Student: The target is a UPF0149 family protein from a Gammaproteobacteria bacterium: MNYKELEALRKSASDTISIAEYHGNICSYLCCSIDSFDDLLPSEKSDDQSSVSIQVLEFRNALLDLIEETSNALNSSELPFLLLLLNDNESLEKRTTTLSMWCQGFIDGLGLIVSENSSDIGESSMSLLTEIIEDFSQISTLHIQSKENDEEEELAFIELLEYVRVSTELIFEEIKIKI

The starting binder is a nanobody: QVQLVESGGGLVQAGGSLRLSCAASGRTDGILSMGWFRQAQGKEREFVATIIWSVGGTYYTNSVKGRFTISRDDATNTVYLQMNSLKPEDTAIYYCAALVSSYDGLTGRFSFKLYWGQGTQVTVSS

Backbone model:
Amino acid sequence: MNYKELEALRKSASDTISIAEYHGNICSYLCCSIDSFDDLLPSEKSDDQSSVSIQVLEFRNALLDLIEETSNALNSSELPFLLLLLNDNESLEKRTTTLSMWCQGFIDGLGLIVSENSSDIGESSMSLLTEIIEDFSQISTLHIQSKENDEEEELAFIELLEYVRVSTELIFEEIKIKI
Amino acid sequence: QVQLVESGGGLVQAGGSLRLSCAASGRTDGILSMGWFRQAQGKEREFVATIIWSVGGTYYTNSVKGRFTISRDDATNTVYLQMNSLKPEDTAIYYCAALVSSYDGLTGRFSFKLYWGQGTQVTVSS
Repeated sequence: MNYKELEALRKSASDTISIAEYHGNICSYLCCSIDSFDDLLPSEKSDDQSSVSIQVLEFRNALLDLIEETSNALNSSELPFLLLLLNDNESLEKRTTTLSMWCQGFIDGLGLIVSENSSDIGESSMSLLTEIIEDFSQISTLHIQSKENDEEEELAFIELLEYVRVSTELIFEEIKIKI
Repeated sequence: QVQLVESGGGLVQAGGSLRLSCAASGRTDGILSMGWFRQAQGKEREFVATIIWSVGGTYYTNSVKGRFTISRDDATNTVYLQMNSLKPEDTAIYYCAALVSSYDGLTGRFSFKLYWGQGTQVTVSS
């Protein structure tokens, strides 16, 4: 299921968290070997517990499928790990915004996990996480100006996208083994 | 604000090897990654290889995997590209690139920019 299909399910469920934020958060949980995703998934029941929204259940199931797909990609030497973002048909501004949202979701999830488990994380792994959190925090505030001659900005975005993707794989390999 | 100087290009026969180097100077504190792009005549500039500065992770375009190796020297802010088993289709101008973050205190936001070297010609004869 692609970004826009998930976005349609999200909107139907009246969920306000972007698909990019969800995927970034999912990746942070997977990097830290978290087995339960209930905290990041939308609630199955309303606050009054009188009904279960079919739209929320449908969106929740789609996110569970995304978790499984992302886990398989991170654990496979054959399947590519890709960030779930808007595709190349969208404007650079929109693609940059979704990358910023992805990084926000990642550092939000990672920050909570690290703060609750700091004694279990070794010194070298903490140094890696600290540097990545700082970099992703910078990206989460990113603003790229739209210009007519934006080839240079397009190349910079592609390199930044690969930076985020590879850094996530490195965190996954470094932290998963030690936690 | 970052200056990049490449060296090591030249003419080589197919199957041969070259080693490119690129030294960064100036305001290097914000370098996130350094790497190489290339541009063959009549084509767009394409990605070749990058090394992530803080953590040492590397990634390559598919056509050079297993043949090219990127490495770095932190002390001199220098990146190297070892190119083995060269093919005529590797003929291009090779550009060093650095991905740099900058904080703008006026807007309170970060921006990201690629800085480029002047390029060095690599020619692989058949």

How does it sit?

Tutor: It lies against a mostly helical surface. CDR1 meets the target's Y163, CDR2 reaches L128, E159, E162, Y163, V166 and L170, and CDR3 covers Q138, I139, L142, H143, L155, A156, E159 and L160. All structures and binding effects here are computed predictions, not measurements. Numbering is sequential along each chain; in this discussion, residues numbered 128 or higher are the target's, and lower ones are the binder's.

Student: In CDR1, L32 rests against Y163. Can L32N be regarded as beneficial?

Tutor: No, it is predicted to be severely detrimental. No reliable pose emerges, so there are no new contacts to inspect. A small polar amide probably replaces leucine poorly beside an aromatic ring.

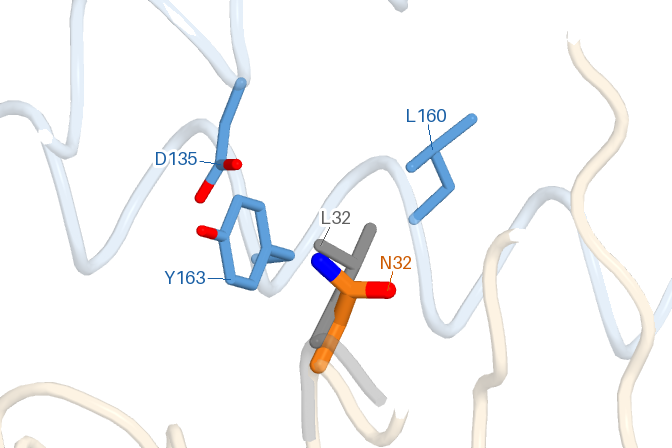
L32N near the target's D135, L160 and Y163, with the old side chain gray, the new one orange and target residues blue. Here and below, any dashes link polar atoms that lie close in one sampled model; only those that persist from model to model count as bonds in the text.

Student: Predict the outcome of L32M, at that same Y163 contact.

Tutor: Complex formation is predicted to be essentially unaffected. Methionine keeps Y163 and also reaches D135, suggesting that nonpolar character matters more here than exact shape. The starting design remains the baseline.

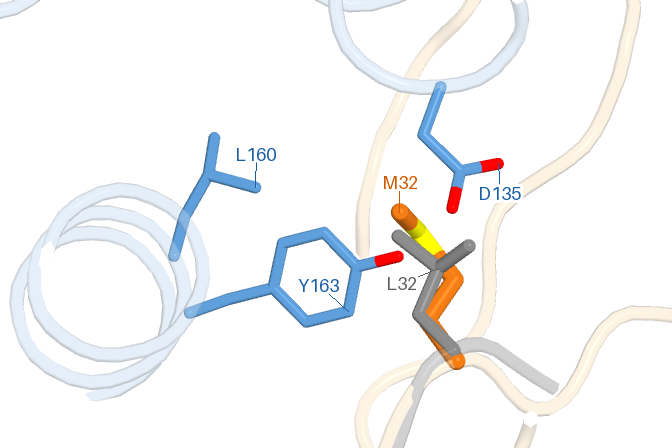
L32M beside the target's D135, L160 and Y163.

Student: In CDR3, F112 contacts Q138, I139, L142 and L160. What does F112Y do?

Tutor: It enhances predicted binding and becomes the baseline. Tyrosine keeps L142 and L160 but trades Q138 and I139 for A156 and F157. Meanwhile F110 gains I139 and L142, Y103 meets Q138, and S101 loses its hydrogen bond to Q138. The hydroxyl shows no hydrogen bond to the target, so the gain may come from repacking the loop.

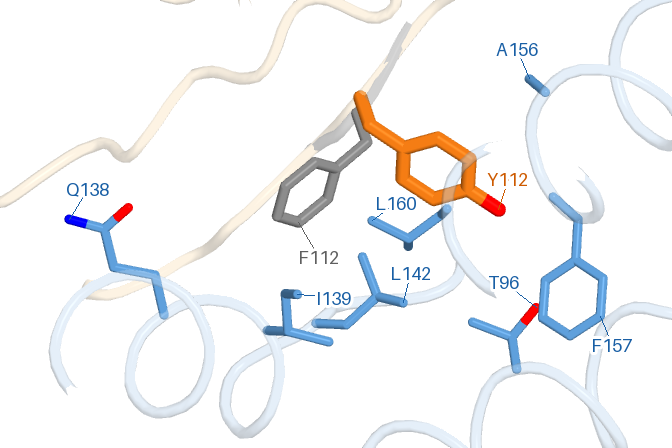
F112Y among the target's Q138, I139, L142, A156, F157 and L160.

Student: F110 now touches Q138, I139, L142 and L160. Any binding benefit from F110Y?

Tutor: None, it's a predicted liability. Tyrosine keeps Q138 and forms a backbone hydrogen bond with H143, but leaves the three hydrophobic residues. S101 regains Q138 while Y103 loses it. The added hydrogen bonds apparently don't repay the lost packing.

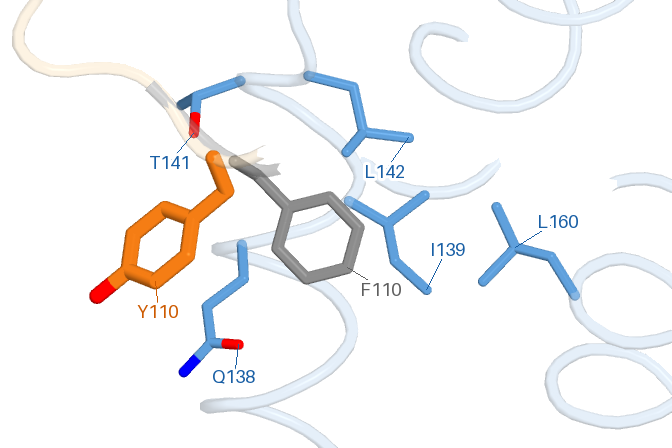
F110Y with the target's Q138, I139, T141, L142 and L160.

Student: G57 in CDR2 only grazes V166 and L170. Should I expect G57P to boost binding?

Tutor: No, expect little change. Proline settles against both, and S54 gains a hydrogen bond to E131, yet these contacts bring no clear advantage. Glycine stays.

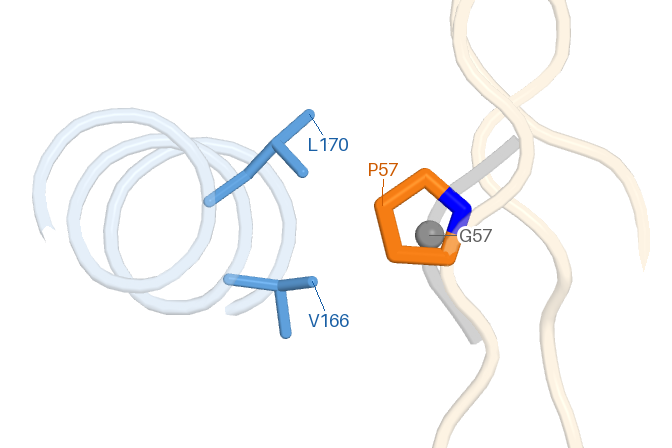
G57P next to the target's V166 and L170.

Student: Also in CDR2, I52 lies against Y163 and V166. Can I52F be considered beneficial?

Tutor: No, it is predicted to be inconsequential. The ring keeps both and adds E162, while F110's backbone gains a hydrogen bond to T141. Isoleucine may already cover the useful nonpolar surface, and it stays.

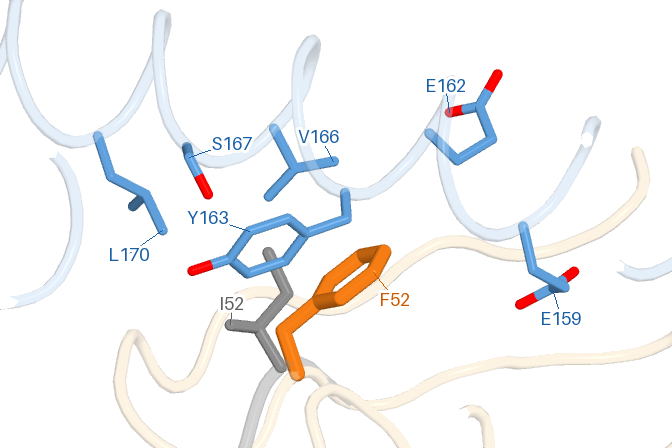
I52F near the target's E162, Y163 and V166.

Student: Back to F110, on Q138, I139, L142 and L160. What is the predicted outcome of F110I?

Tutor: Complex formation is predicted to be strongly disfavoured. Isoleucine retains only Q138. Framework F37 and F47 lose E159, and Y103 loses Q138, although S33 gains a hydrogen bond to E159 and Y112 reaches I139. A short, branched side chain probably cannot fill the ring's place, shifting the wider interface.

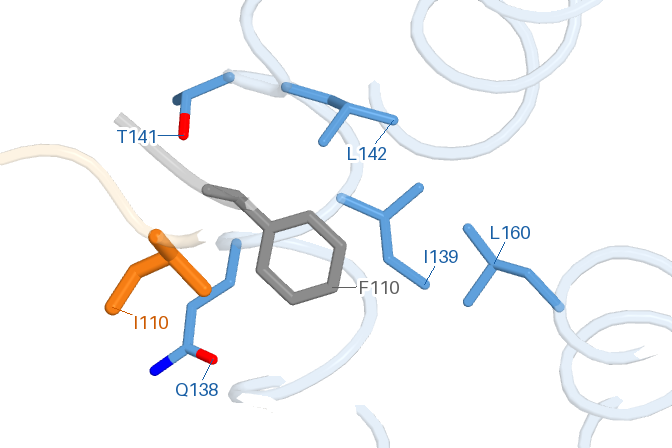
F110I with the target's Q138, I139, L142 and L160.

Student: Late in CDR3, L114 touches L155, A156 and E159. Explain what L114Y does.

Tutor: It greatly impairs predicted binding, leaving no dependable pose. Tyrosine may be too bulky this close to the helix, though there are no contacts to confirm that.

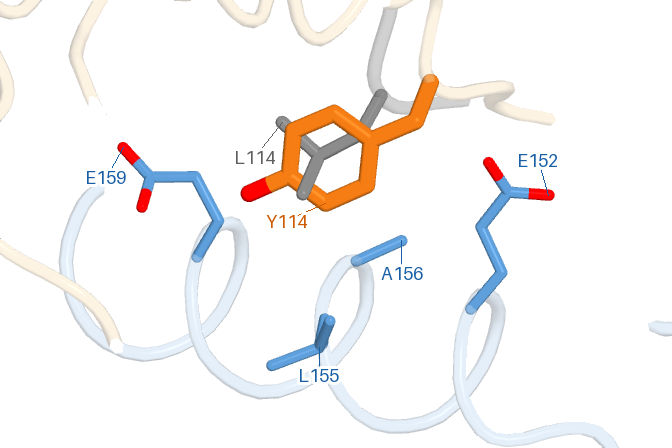
L114Y beside the target's L155, A156 and E159.

Student: S101 in CDR3 has no consistent target contact in the baseline. Any benefit from S101L?

Tutor: Yes, a predicted benefit, making F112Y+S101L the baseline. Leucine lies against Q138 and I139, probably covering nonpolar surface that serine cannot. L32 gains D135 and T107 gains H143. The improvement comes despite F110 leaving I139 and L142, Y103 leaving Q138, and framework E44 approaching the like-charged E151.

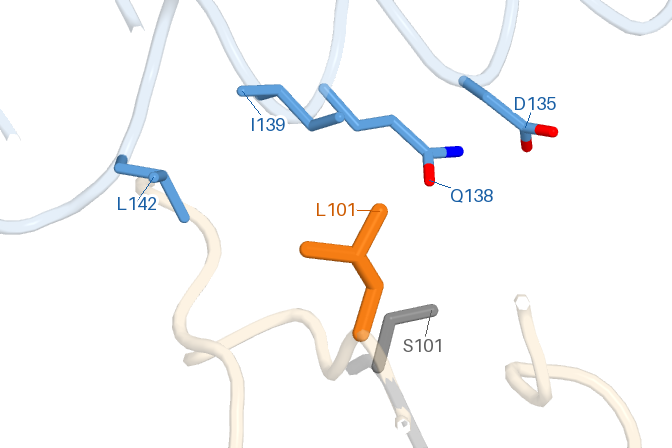
S101L near the target's D135, Q138, I139 and L142.

Student: With L114 still on L155, A156 and E159, should I expect a boost from L114P?

Tutor: No, expect a steep decline. Proline touches only A156, and F37, F47 and T50 all lose E159. New contacts, S33 to E159, Y59 to R165 and W116 to E152, don't compensate. Proline lacks leucine's reach and constrains the backbone; with the tyrosine result, this suggests a site demanding a particular size and shape.

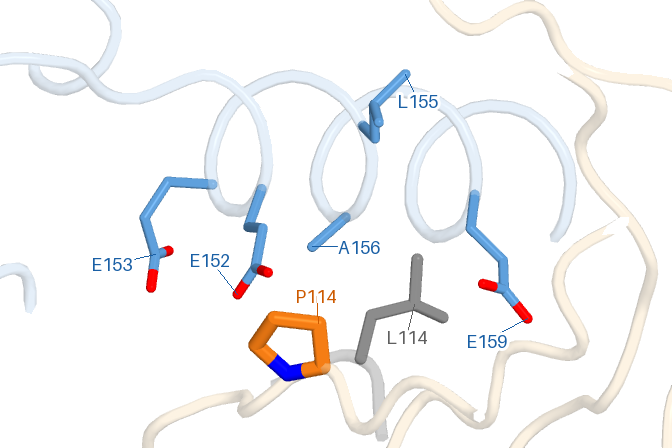
L114P with the target's E152, L155, A156 and E159.

Student: L99 in CDR3 contacts E159 and L160. Can L99I be regarded as beneficial?

Tutor: No, its predicted effect is negligible. Isoleucine holds both and adds A156. Either aliphatic shape seems to fit, and leucine stays.

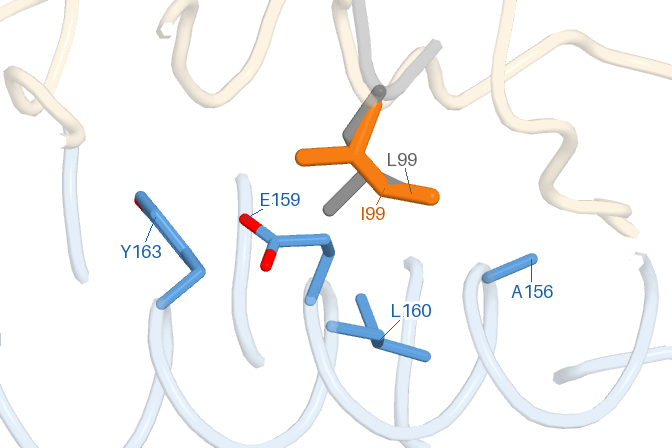
L99I near the target's A156, E159 and L160.

Student: L101 now covers Q138 and I139. Predict the outcome of L101R.

Tutor: Complex formation is predicted to be heavily disfavoured. Arginine keeps Q138 and makes a salt bridge with D135, but gives up I139, which Y112 picks up. T107 loses H143, and S33 replaces Y59 in bonding to E159. Even with E44 moving away from E151, the charge pair seems a poor exchange for leucine's hydrophobic fit.

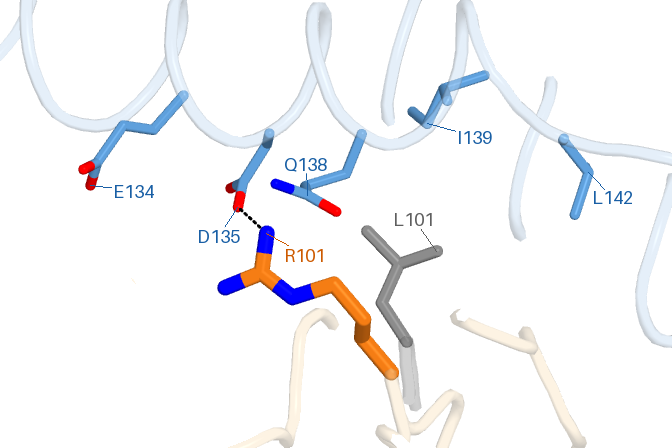
L101R beside the target's D135, Q138 and I139.

Student: T107 in CDR3 touches H143. What does T107L do to binding?

Tutor: It leaves predicted binding about the same. Leucine also contacts only H143, so its extra nonpolar bulk probably has nothing more to cover. Threonine stays.

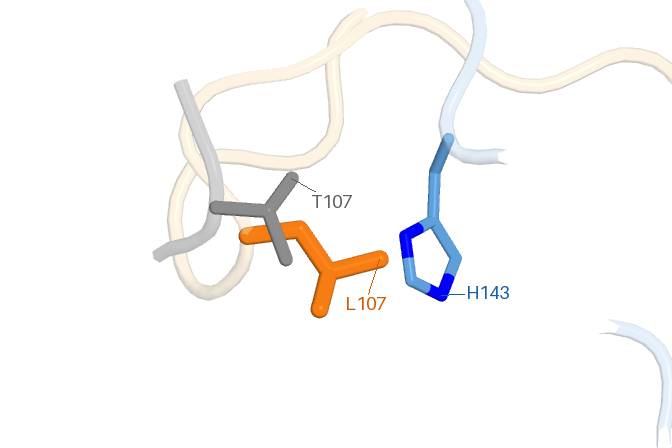
T107L next to the target's H143.

Student: Y59 in CDR2 hydrogen-bonds to E159 and lies against E162 and V166. Any benefit from Y59F?

Tutor: No predicted benefit, no harm. The ring keeps E162 and V166, the hydrogen bond disappears, and R45's backbone gains one to E151. The hydroxyl looks dispensable, perhaps because T50 still bonds to E159. The baseline keeps tyrosine.

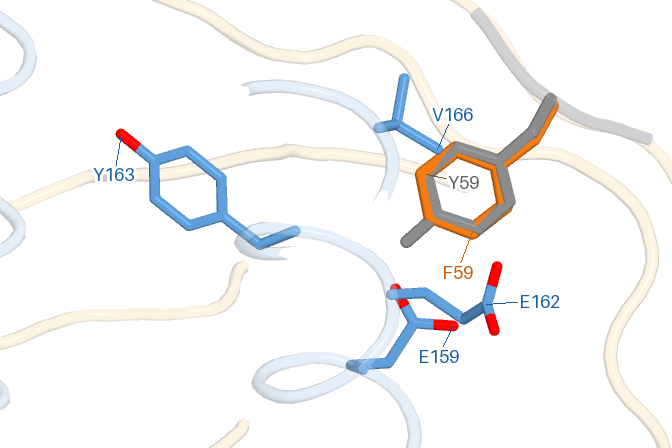
Y59F with the target's E159, E162 and V166.

Student: F110 currently touches Q138 and makes backbone hydrogen bonds with T141 and H143. Should I expect F110H to boost binding?

Tutor: No, expect no real change. Histidine keeps Q138 and the H143 bond, losing the one to T141. A compact, flat ring may suffice now that L101 covers I139. The tyrosine and isoleucine designs had a different baseline, though, so they aren't directly comparable. Phenylalanine stays.

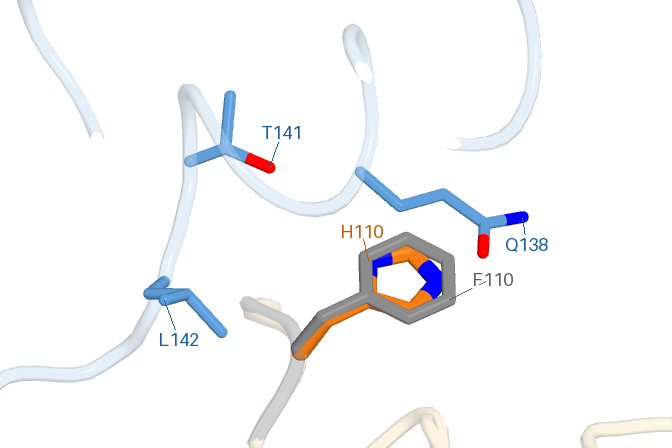
F110H near the target's Q138, T141 and L142.

Student: T50 in CDR2 hydrogen-bonds to E159. Can T50M be considered beneficial?

Tutor: No, it is predicted to make little difference. Methionine lies against E159, E162 and Y163. The T50 and Y59 hydrogen bonds to E159 vanish, as does F47's contact, but S33 bonds to E159 and I52 reaches S167. These gains and losses may cancel.

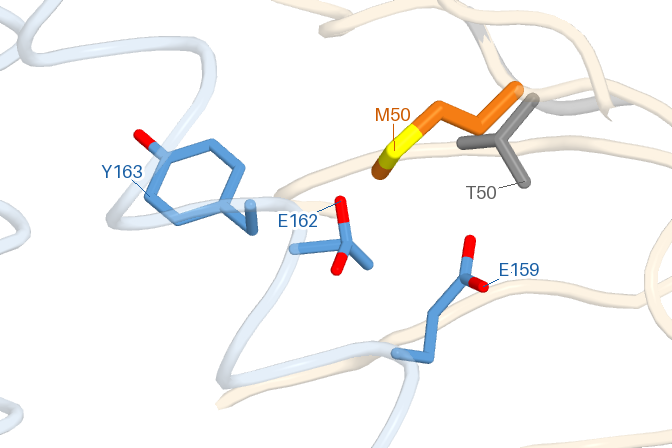
T50M among the target's E159, E162 and Y163.

Student: Which design is best overall?

Tutor: F112Y+S101L, with a confidently modelled interface and far better predicted binding than the start: QVQLVESGGGLVQAGGSLRLSCAASGRTDGILSMGWFRQAQGKEREFVATIIWSVGGTYYTNSVKGRFTISRDDATNTVYLQMNSLKPEDTAIYYCAALVLSYDGLTGRFSYKLYWGQGTQVTVSS

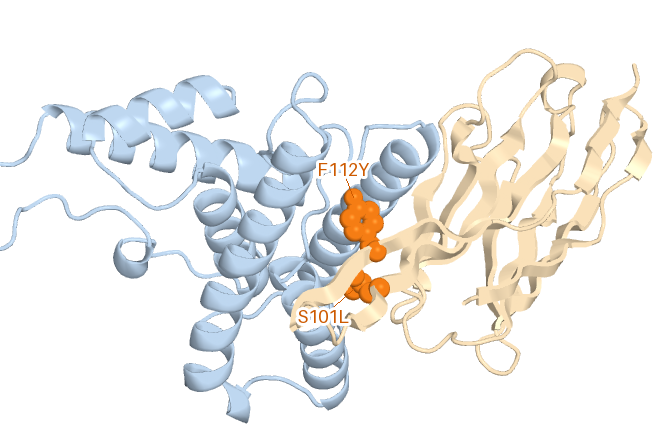
The final complex, with the target pale blue, the binder pale orange and the F112Y and S101L side chains as orange spheres.

Student: So what does this target want from a binder?

Tutor: The predictions favor well-fitted, largely hydrophobic packing from CDR3: tyrosine at 112 against L142, A156, F157 and L160, leucine at 101 over Q138 and I139, and leucine at 114 against L155, A156 and E159. They also favor leucine or methionine at 32 beside Y163, and phenylalanine at 110, where histidine is comparable once L101 is present.

Positions 50, 52, 57, 59, 99 and 107 each tolerate the substitution tried, without gain. The predictions argue against asparagine at 32, arginine at 101, isoleucine or tyrosine at 110, and tyrosine or proline at 114. Although this surface carries many acidic residues, they favor keeping its hydrophobic patches covered over trading that packing for a hydrogen bond or salt bridge.